A minibinder against a RidA family protein

Let's begin with a methionine. It sits in a loop of our target, a RidA family protein from the Terrabacteria group, and its long, flexible side chain offers a greasy surface to a partner. The site runs along that loop and onto neighbouring helices, and facing it is a minibinder of 94 residues. Every verdict on binding here comes from judging a predicted interface, so structures and outcomes alike are computed, not measured.

Here is the target: MRMVRKQLVTGPAYTKGLGGRIWSPGIRVGPWLFLSGITAVDYKTMKTVGAESGTNMTVPKIDPAAQWRQVLSNIKEIVESAGGTMADVVMANVFVTDMQYYAHYQHIRGEFFEPPYPVCTAVAVRDLVHPDWILEIEAIAYIEGKT

And here is the starting binder: GYRLIITVEVKKLSGTKATDKDLKDFKKALFKFIKELQKAFNKAIKDLPLNTAKKRKALLYAIYRIVLRAIPRKFPNSGDYNIIVHLELVPVPN

Backbone model:
């Protein structure tokens, strides 16, 4: 008999109930961990790292490298909370608000991954949910021997 | 009216082979290019009706998109740097 139950994996995103939000940072099905799209939110402060919000007189002031590092750090914390490591990440789909932001990934990914790298699709999208976000990554991990 | 201010901050990305001299040279060329863009945009927006918050925000984001795309077109090696671009409208008398 096969169990087809999904198990919530919260990591740091759920520590304070995420301000009452109803979403799953990760879902575990057997050895598979499926992550929600992860953005550069620091879950301790609930603020976007690498952004100062814009007004009608300014655009958001964006630090692209800081956002990349925060997104990958958030993914790392969720994967580790499930008993895995970043080496267990097999797929990372990247959504950026401008394709120029993808160029920085080639330098930053080595801080979080070792070869072989996760398979990757990268696309530019018009908007993400919050105007301060320049990227969002959804990832899948395979964590052997965990449930 | 309003005056547009464009500012940039530049740092090397970790793991890049860019030297401190490369960074210095890139900053100099980028700052010159940004100054030229700022001048051109201020000339273009001088007489635009920017009397509502909606119009100012729409203009800022349109220009922002143009500037973000112009940098890698002008500087193919721009991906080696972390570049923070900021745009601001400042009221001016008249």
């Amino acid at each position: 008999m096969r169990m087809v139950r999904k198990q919530l994996v919260t990591g740091p995103a759920y520590t304070k109930g995420l301000g009452g939000r109803i979403w799953s940072p990760g879902i575990r099905v057997g050895p598979w961990l499926f992550l929600s799209g992860i953005t550069a939110v620091d879950y301790k402060t609930m603020k976007t790292v690498g952004a100062e919000s814009g007004t009608n007189m300014t655009v958001p002031k964006i630090d692209p490298a800081a956002q990349w590092r925060q997104v990958l750090s958030n993914i790392k914390e969720i994967v580790e909370s499930a008993g895995g490591t970043m080496a267990d990440v097999v797929m990372a789909n990247v959504f950026v608000t401008d394709m120029q932001y993808y160029a920085h990934y080639q330098h930053i990914r080595g801080e979080f991954f070792e070869p072989p790298y996760p398979v990757c699709t990268a696309v530019a999208v018009r908007d993400l949910v919050h105007p301060d976000w320049i990227l969002e990554i959804e990832a899948i991990a395979y964590i052997e021997g965990k449930t | 009216g309003y005056r547009l201010i464009i500012t940039v901050e530049v740092k090397k990305l970790s793991g890049t082979k860019a030297t401190d001299k490369d960074l210095k040279d890139f900053k100099k060329a980028l700052f010159k290019f940004i100054k030229e863009l700022q001048k051109a945009f201020n000339k273009a927006i001088k007489d635009l009706p920017l009397n509502t918050a909606k119009k100012r925000k729409a203009l800022l984001y349109a220009i922002y998109r143009i500037v973000l795309r112009a940098i890698p077109r002008k500087f193919p090696n721009s991906g080696d740097y972390n570049i923070i671009v900021h745009l601001e409208l400042v009221p001016v008398p008249n």

The methionine is the target's Met57. The binder lays its second strand alongside target residues 57 to 65, while its second helix reaches from that loop to the target's Gln100. Each trial makes changes to the best design so far, which I'll call the template.

We start on the binder's second strand, with Leu87Gln and Glu88Asp. Leu87 pairs backbones with the target's Val59 and packs against it, while Glu88 rests on target Thr58. Following these changes, the binder is predicted to bind more weakly. The pairing survives, and both new residues hydrogen-bond to Thr58, but that may be poor compensation for putting a polar amide against a valine.

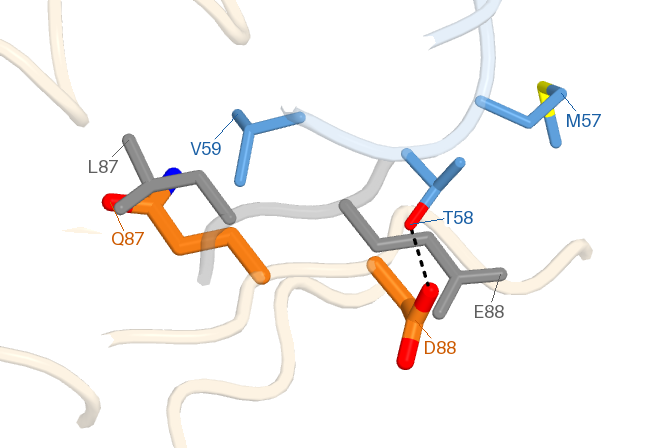
Leu87Gln and Glu88Asp beside target Met57, Thr58 and Val59, with old side chains in gray, new ones in orange and target residues in blue. In every panel, a dashed line is a polar contact in that particular model; only those that persist from model to model count as bonds in the text.

Next, on the same strand, come Asn82Met and Val85Phe. Asn82 hydrogen-bonds to the target's Asp63 and the backbone of Ala65; Val85 only grazes target Pro60 and Ile62. The modelled interface is far worse than the template's, and no reliable binding arrangement emerges. Methionine cannot make the amide's hydrogen bonds, a plausible cause, though the phenylalanine may contribute.

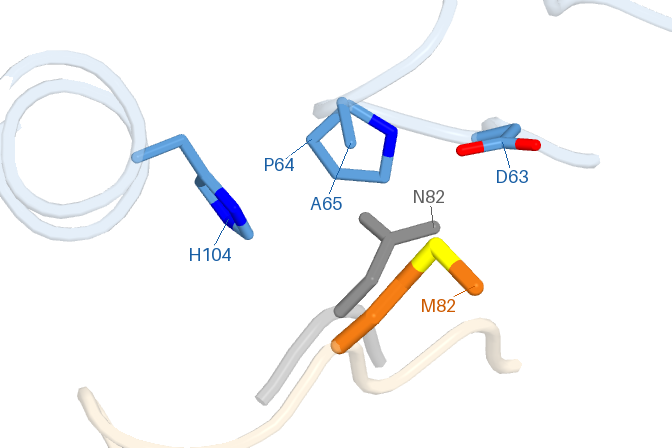
Asn82Met with target Asp63, Pro64, Ala65 and His104.

Now take Ile83Phe and Leu87Phe. The binder's Ile83 brushes target Ile62, Pro64 and His104, and Leu87 is the partner of Val59. Predicted affinity goes down. Phe83 stays marginal, while Phe87 still touches Val59 but loses the backbone pairing, suggesting that the added bulk pushes the chains out of alignment.

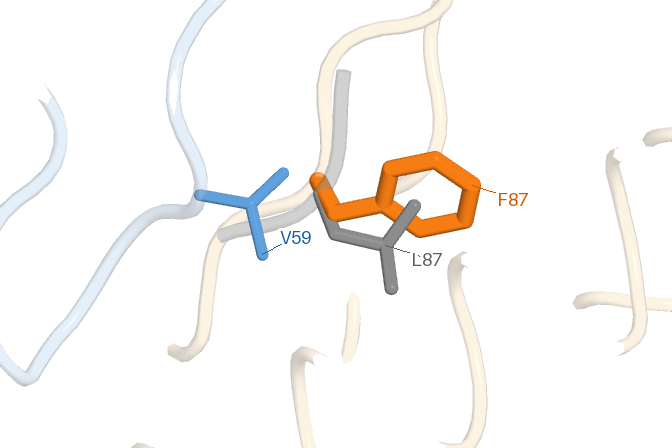
Leu87Phe with target Val59.

Tyr2Phe and Phe31Lys take us to the binder's first strand and first helix. Tyr2 leans on the target's Met57, and Phe31 has no lasting target contact. The complex is expected to hold about as tightly as before. Phe2 keeps the packing and Lys31 stays off the interface, so the tyrosine's hydroxyl seems dispensable.

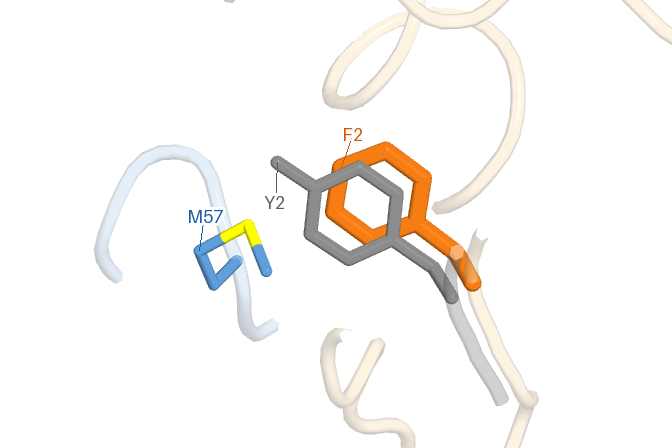
Tyr2Phe with target Met57.

Then we have Tyr2Leu, again beside Met57, with Asp80Thr, in a binder loop where the aspartate hydrogen-bonds to the target's His107. With these changes, predicted binding is about as strong as before. Both new residues make only faint contact, and the binder's Thr16 now meets His107. Neither original interaction looks essential, and we still have the starting design as template.

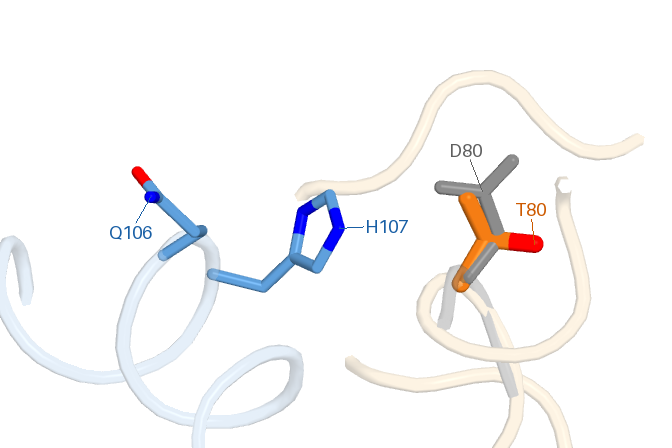
Asp80Thr with target Gln106 and His107.

Consider Leu13Phe and Leu89Tyr. Leu13, in a binder loop, lies against the target's helical His104 and His107; Leu89, on the second strand, packs against Met57 and pairs with its backbone. The predicted interface improves, and this becomes the template. Phe13 reaches further, to target Ile108, while Tyr89 keeps both interactions with Met57. Aromatic rings plausibly cover histidine and methionine surfaces well, but we cannot divide the credit.

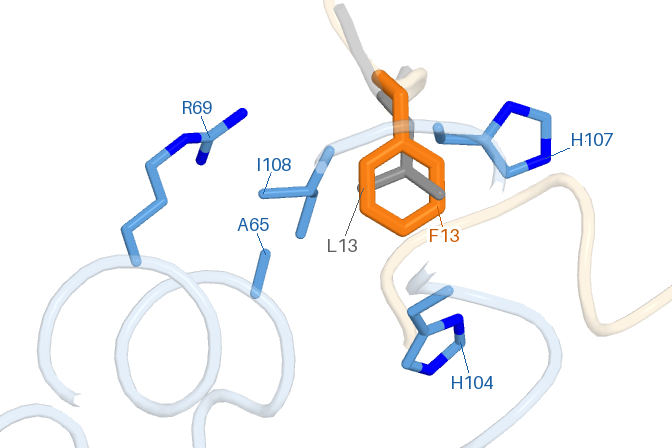
Leu13Phe with target Ala65, Arg69, His104, His107 and Ile108.

Gly79Lys and Asp80Asn alter adjacent loop residues of the binder. The backbone of Gly79 hydrogen-bonds to the target's His104, and Asp80 bonds to His107. Computed affinity stays roughly level, so we keep the template. Asn80 all but lets go of His107, and the backbone of Lys79 bonds to it instead. This loop apparently has more than one way to meet the histidines.

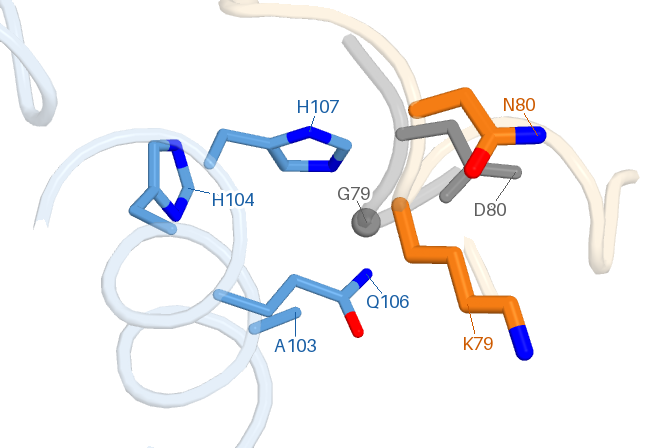
Gly79Lys and Asp80Asn with target Ala103, His104, Gln106 and His107.

Now for Glu9Ile and Ile84Lys, one on each binder strand. Glu9 forms a salt bridge with the target's Lys61, and Ile84 lies across target Lys61, Ile62 and Asp63. The modelled complex is less tight than the template's. Ile9 makes no stable contact, and Lys84 gains a salt bridge to Asp63 but leaves the other two residues. The new charge pair seems not to repay the lost bridge and packing.

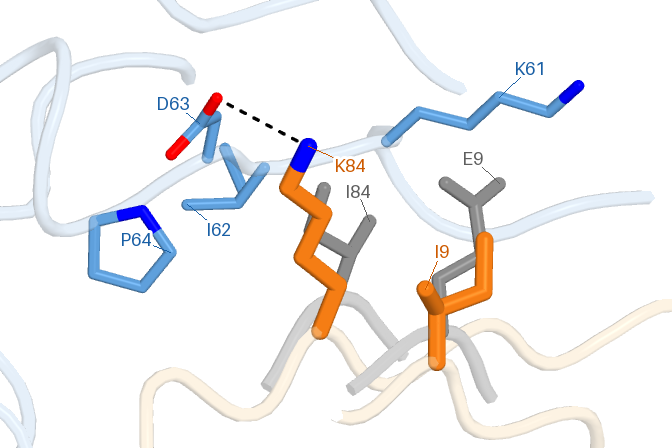
Ile84Lys and Glu9Ile with target Lys61, Ile62, Asp63 and Pro64.

Ser14Thr changes a binder loop residue that just skims the target's Glu111, and Leu87Pro changes the strand partner of Val59. Following this pair, the binder is predicted to bind far more weakly. Thr14 remains peripheral, now near target Arg69. Pro87 touches Val59, but the backbone pairing is gone. Proline has no amide hydrogen to donate and fits strands poorly, making it the likelier cause.

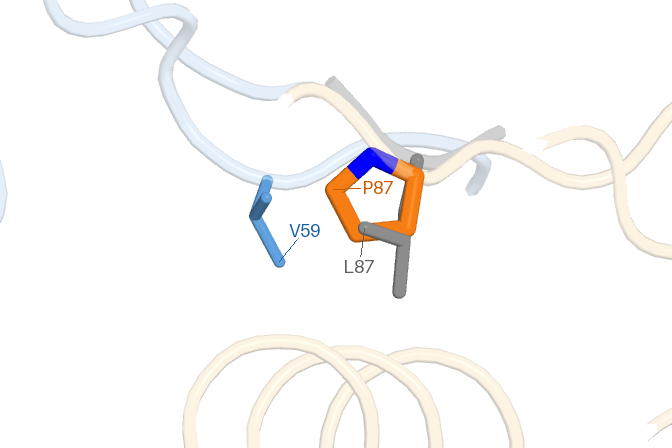
Leu87Pro with target Val59.

We turn to Leu68Met and Ile84Leu. Leu68, on the binder's second helix, makes a backbone hydrogen bond to target Gln100, and Ile84 spans target Lys61 to Asp63. The interface is predicted to be worse. Met68 keeps its bond and touches target Tyr101, while Leu84 slides from Lys61 toward Pro64, and the binder's Glu9 loses its salt bridge. Shape may matter here as well as greasiness, since isoleucine's branching suits a strand better than leucine's.

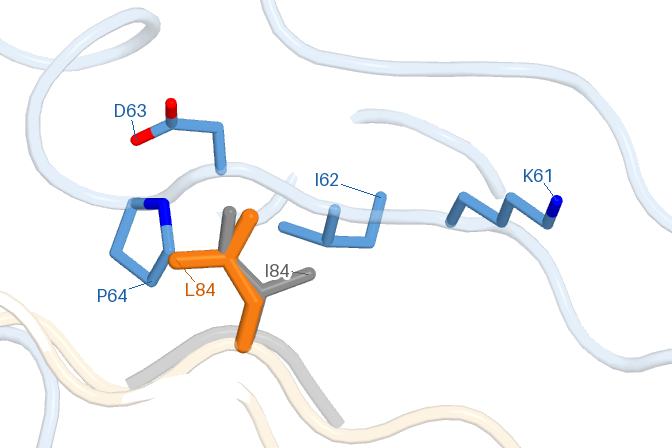
Ile84Leu with target Lys61, Ile62, Asp63 and Pro64.

Val85Trp and Glu88Met both sit on the binder's second strand. Val85 hardly reaches target Pro60 and Ile62, and Glu88 lies against Thr58. Predicted affinity goes up, and we carry both changes forward. Trp85 only brushes target Pro60 and Lys61, and Met88 packs on Thr58 as the glutamate did. The contacts don't explain the gain, though an uncharged chain may be easier to bury against threonine's methyl group.

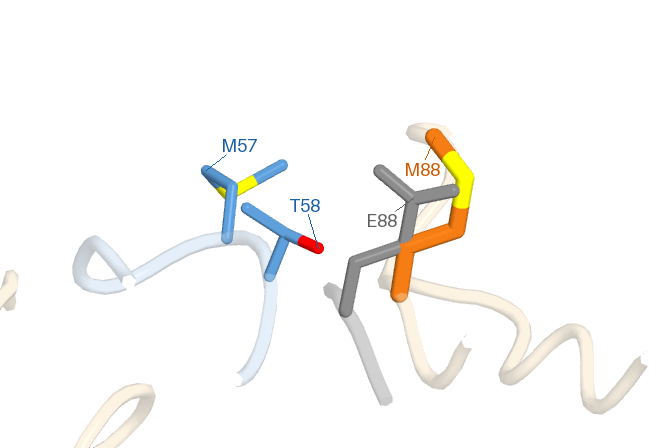
Glu88Met with target Met57 and Thr58.

Next are Leu60Ser and Asn82His. From the binder's second helix, Leu60 covers the target's Met57, Thr58 and Val59, while Asn82 bonds to Asp63 and the backbone of Ala65. The complex is expected to be far less tight. The binder shifts on the target, Ser60 scarcely reaches the loop, and His82 keeps the bond to Asp63 but not to Ala65. Either the lost nonpolar cover or the altered hydrogen bonding could be responsible.

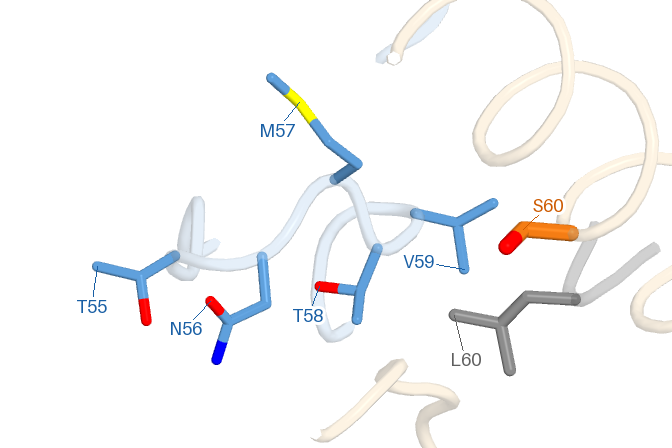
Leu60Ser with target Thr55, Asn56, Met57, Thr58 and Val59.

Now Phe13Tyr and Pro72Asp. The binder's Phe13 nestles against target Ala65, His104, His107 and Ile108, and Pro72, on the second helix, touches target Gln100. After these changes, binding is predicted to be about as strong, and the template stands. Tyr13 hydrogen-bonds to His104 and keeps the other packing, and Asp72 still meets Gln100. Hydrogen bonds and the Glu9 salt bridge disappear elsewhere, so gains and losses may cancel.

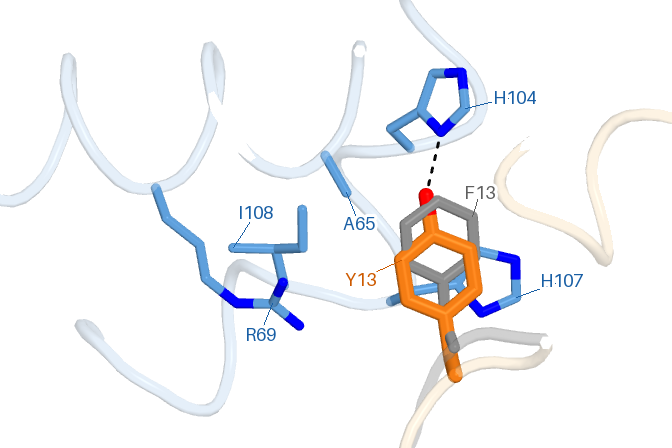
Phe13Tyr with target Ala65, Arg69, His104, His107 and Ile108.

Ala53Leu enlarges a binder helix residue resting on the target's Asn56, and Asp80Gln replaces the hydrogen-bond partner of His107. The modelled interface falls below the template's. Leu53 still touches Asn56, but the binder's Arg56 loses its bond to that residue, and Gln80 hardly reaches His107. Since earlier variants gave up the Asp80 bond without evident cost, crowding near Asn56 is a reasonable suspect.

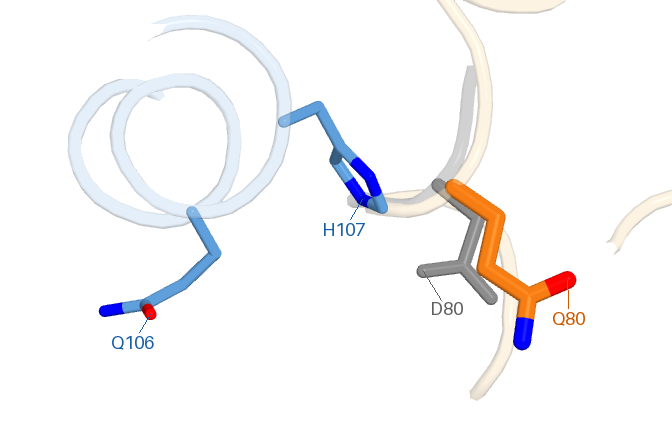
Asp80Gln with target Gln106 and His107.

With Leu60Ala and Asp80Tyr, we revisit the binder's cover over target Met57 to Val59 and its bond to His107. Computed affinity drops. Ala60 retains just a light touch on Val59, and Tyr80 only skims His107. Alanine is nonpolar but probably too short to fill the leucine's space, although the tyrosine may share the cost.

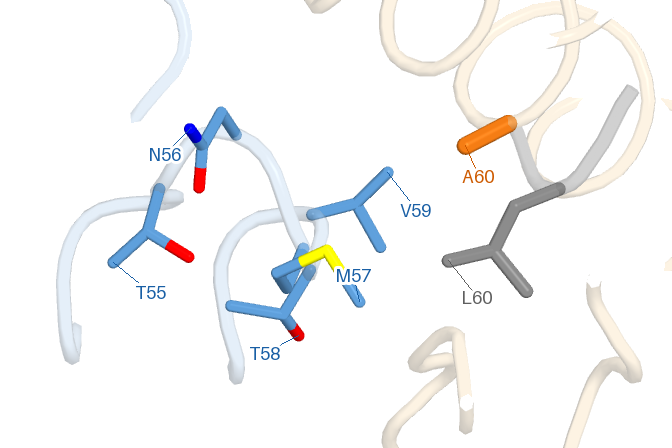
Leu60Ala with target Thr55, Asn56, Met57, Thr58 and Val59.

Then come Leu60Asp, at that same helix position over the target loop, and Ile83Val, where the binder's strand grazes target Ile62 and Pro64. The complex is predicted to bind far less tightly, and the model finds no convincing placement for the binder. Burying a carboxylate against methionine and valine should be costly, which points to Asp60 more than to the modest trim at 83.

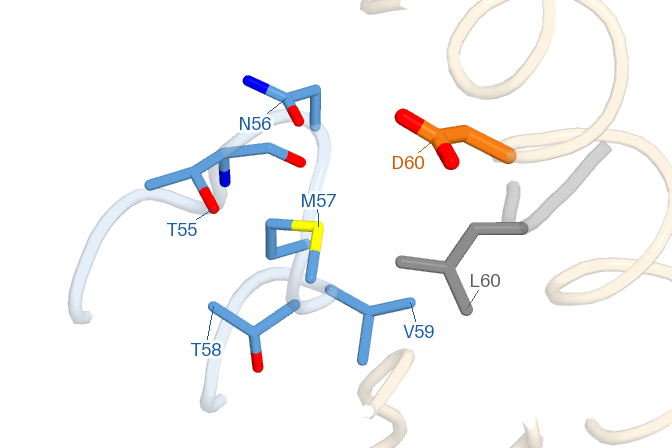
Leu60Asp, laid onto the earlier design's pose, with target Thr55, Asn56, Met57, Thr58 and Val59.

Gln38Glu and Pro72Gly change each of the binder's helices. Gln38 has no regular contact with the target, and Pro72 lies against Gln100. Following these changes, the binder is predicted to bind more strongly, and we have a new template. Glu38 stays off the interface and Gly72 nearly leaves Gln100. Meanwhile the binder's Leu68 settles onto target Asp98 and Tyr101, and its His86 bonds to the backbone of Val59. Removing proline may let the helix relax, but neither change is tested alone.

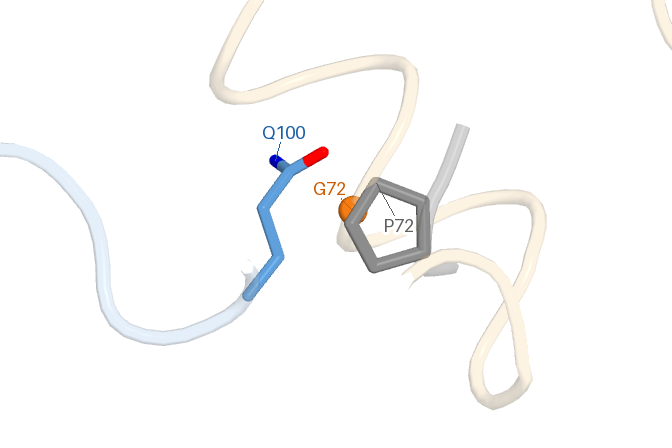
Pro72Gly with target Gln100.

Take Leu68Tyr and Pro91Glu. The binder's Leu68 packs against target Asp98 and Tyr101 and bonds through its backbone to Gln100; Pro91, on the second strand, sits against Met57. The predicted interface is worse than the template's. Tyr68 keeps those contacts and adds packing on Gln100, but Glu91 largely leaves Met57. Lost cover on the methionine, or an awkward fit for the ring, may outweigh the extra contact.

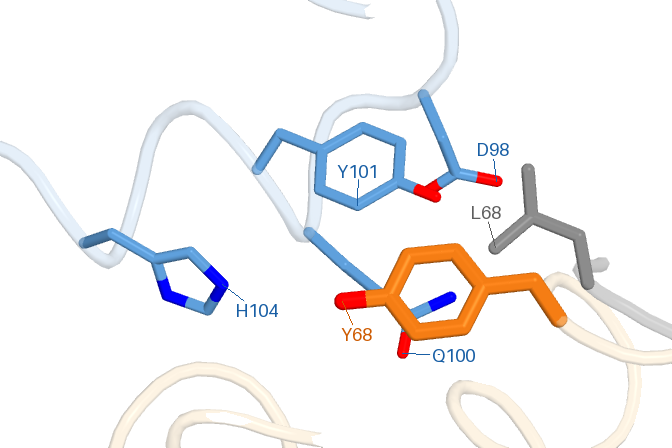
Leu68Tyr with target Asp98, Gln100, Tyr101 and His104.

So the best design carries Leu13Phe, Gln38Glu, Pro72Gly, Val85Trp, Glu88Met and Leu89Tyr. Its interface is confidently modelled, and it is predicted to bind far better than the starting design.

Here is its sequence: GYRLIITVEVKKFSGTKATDKDLKDFKKALFKFIKELEKAFNKAIKDLPLNTAKKRKALLYAIYRIVLRAIGRKFPNSGDYNIIWHLMYVPVPN

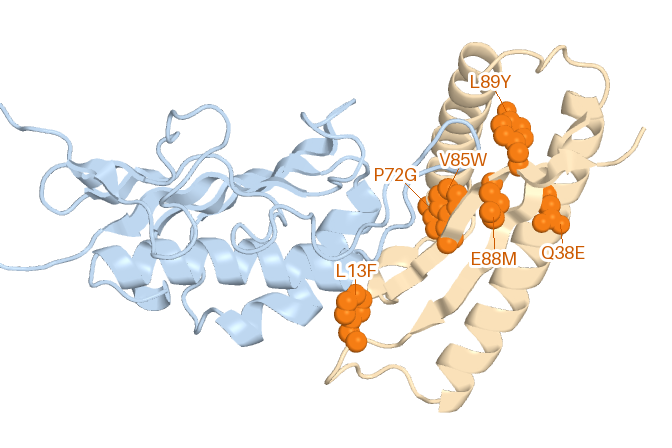
The whole final complex, with the target in pale blue, the binder in pale orange and the side chains that differ from the start as orange spheres.

What does this target want? Bearing in mind that the changes came in pairs, the predictions favor a strand that pairs, through binder positions 87 and 89, with the backbone of the target's Val59 and Met57. They favor nonpolar cover over that loop: leucine at binder positions 60 and 87, methionine at 88, tyrosine at 89 and proline at 91. Further along, they favor the binder's Ile84 against target Lys61 and Asp63, and its Asn82 bonding to Asp63 and the Ala65 backbone. On the helical side, they favor an aromatic ring at binder position 13, against target His104, His107 and Ile108, and leucine at 68, beside target Tyr101.

Binder positions 2, 72 and 79 look more forgiving, and the hydrogen bond from 80 seems optional. The predictions argue against small or charged residues at 60, against proline, an aromatic ring or a polar amide at 87, and against giving up the asparagine at 82. Throughout, they favor keeping the backbone paired and the target's loop covered over adding a hydrogen bond or salt bridge at their expense.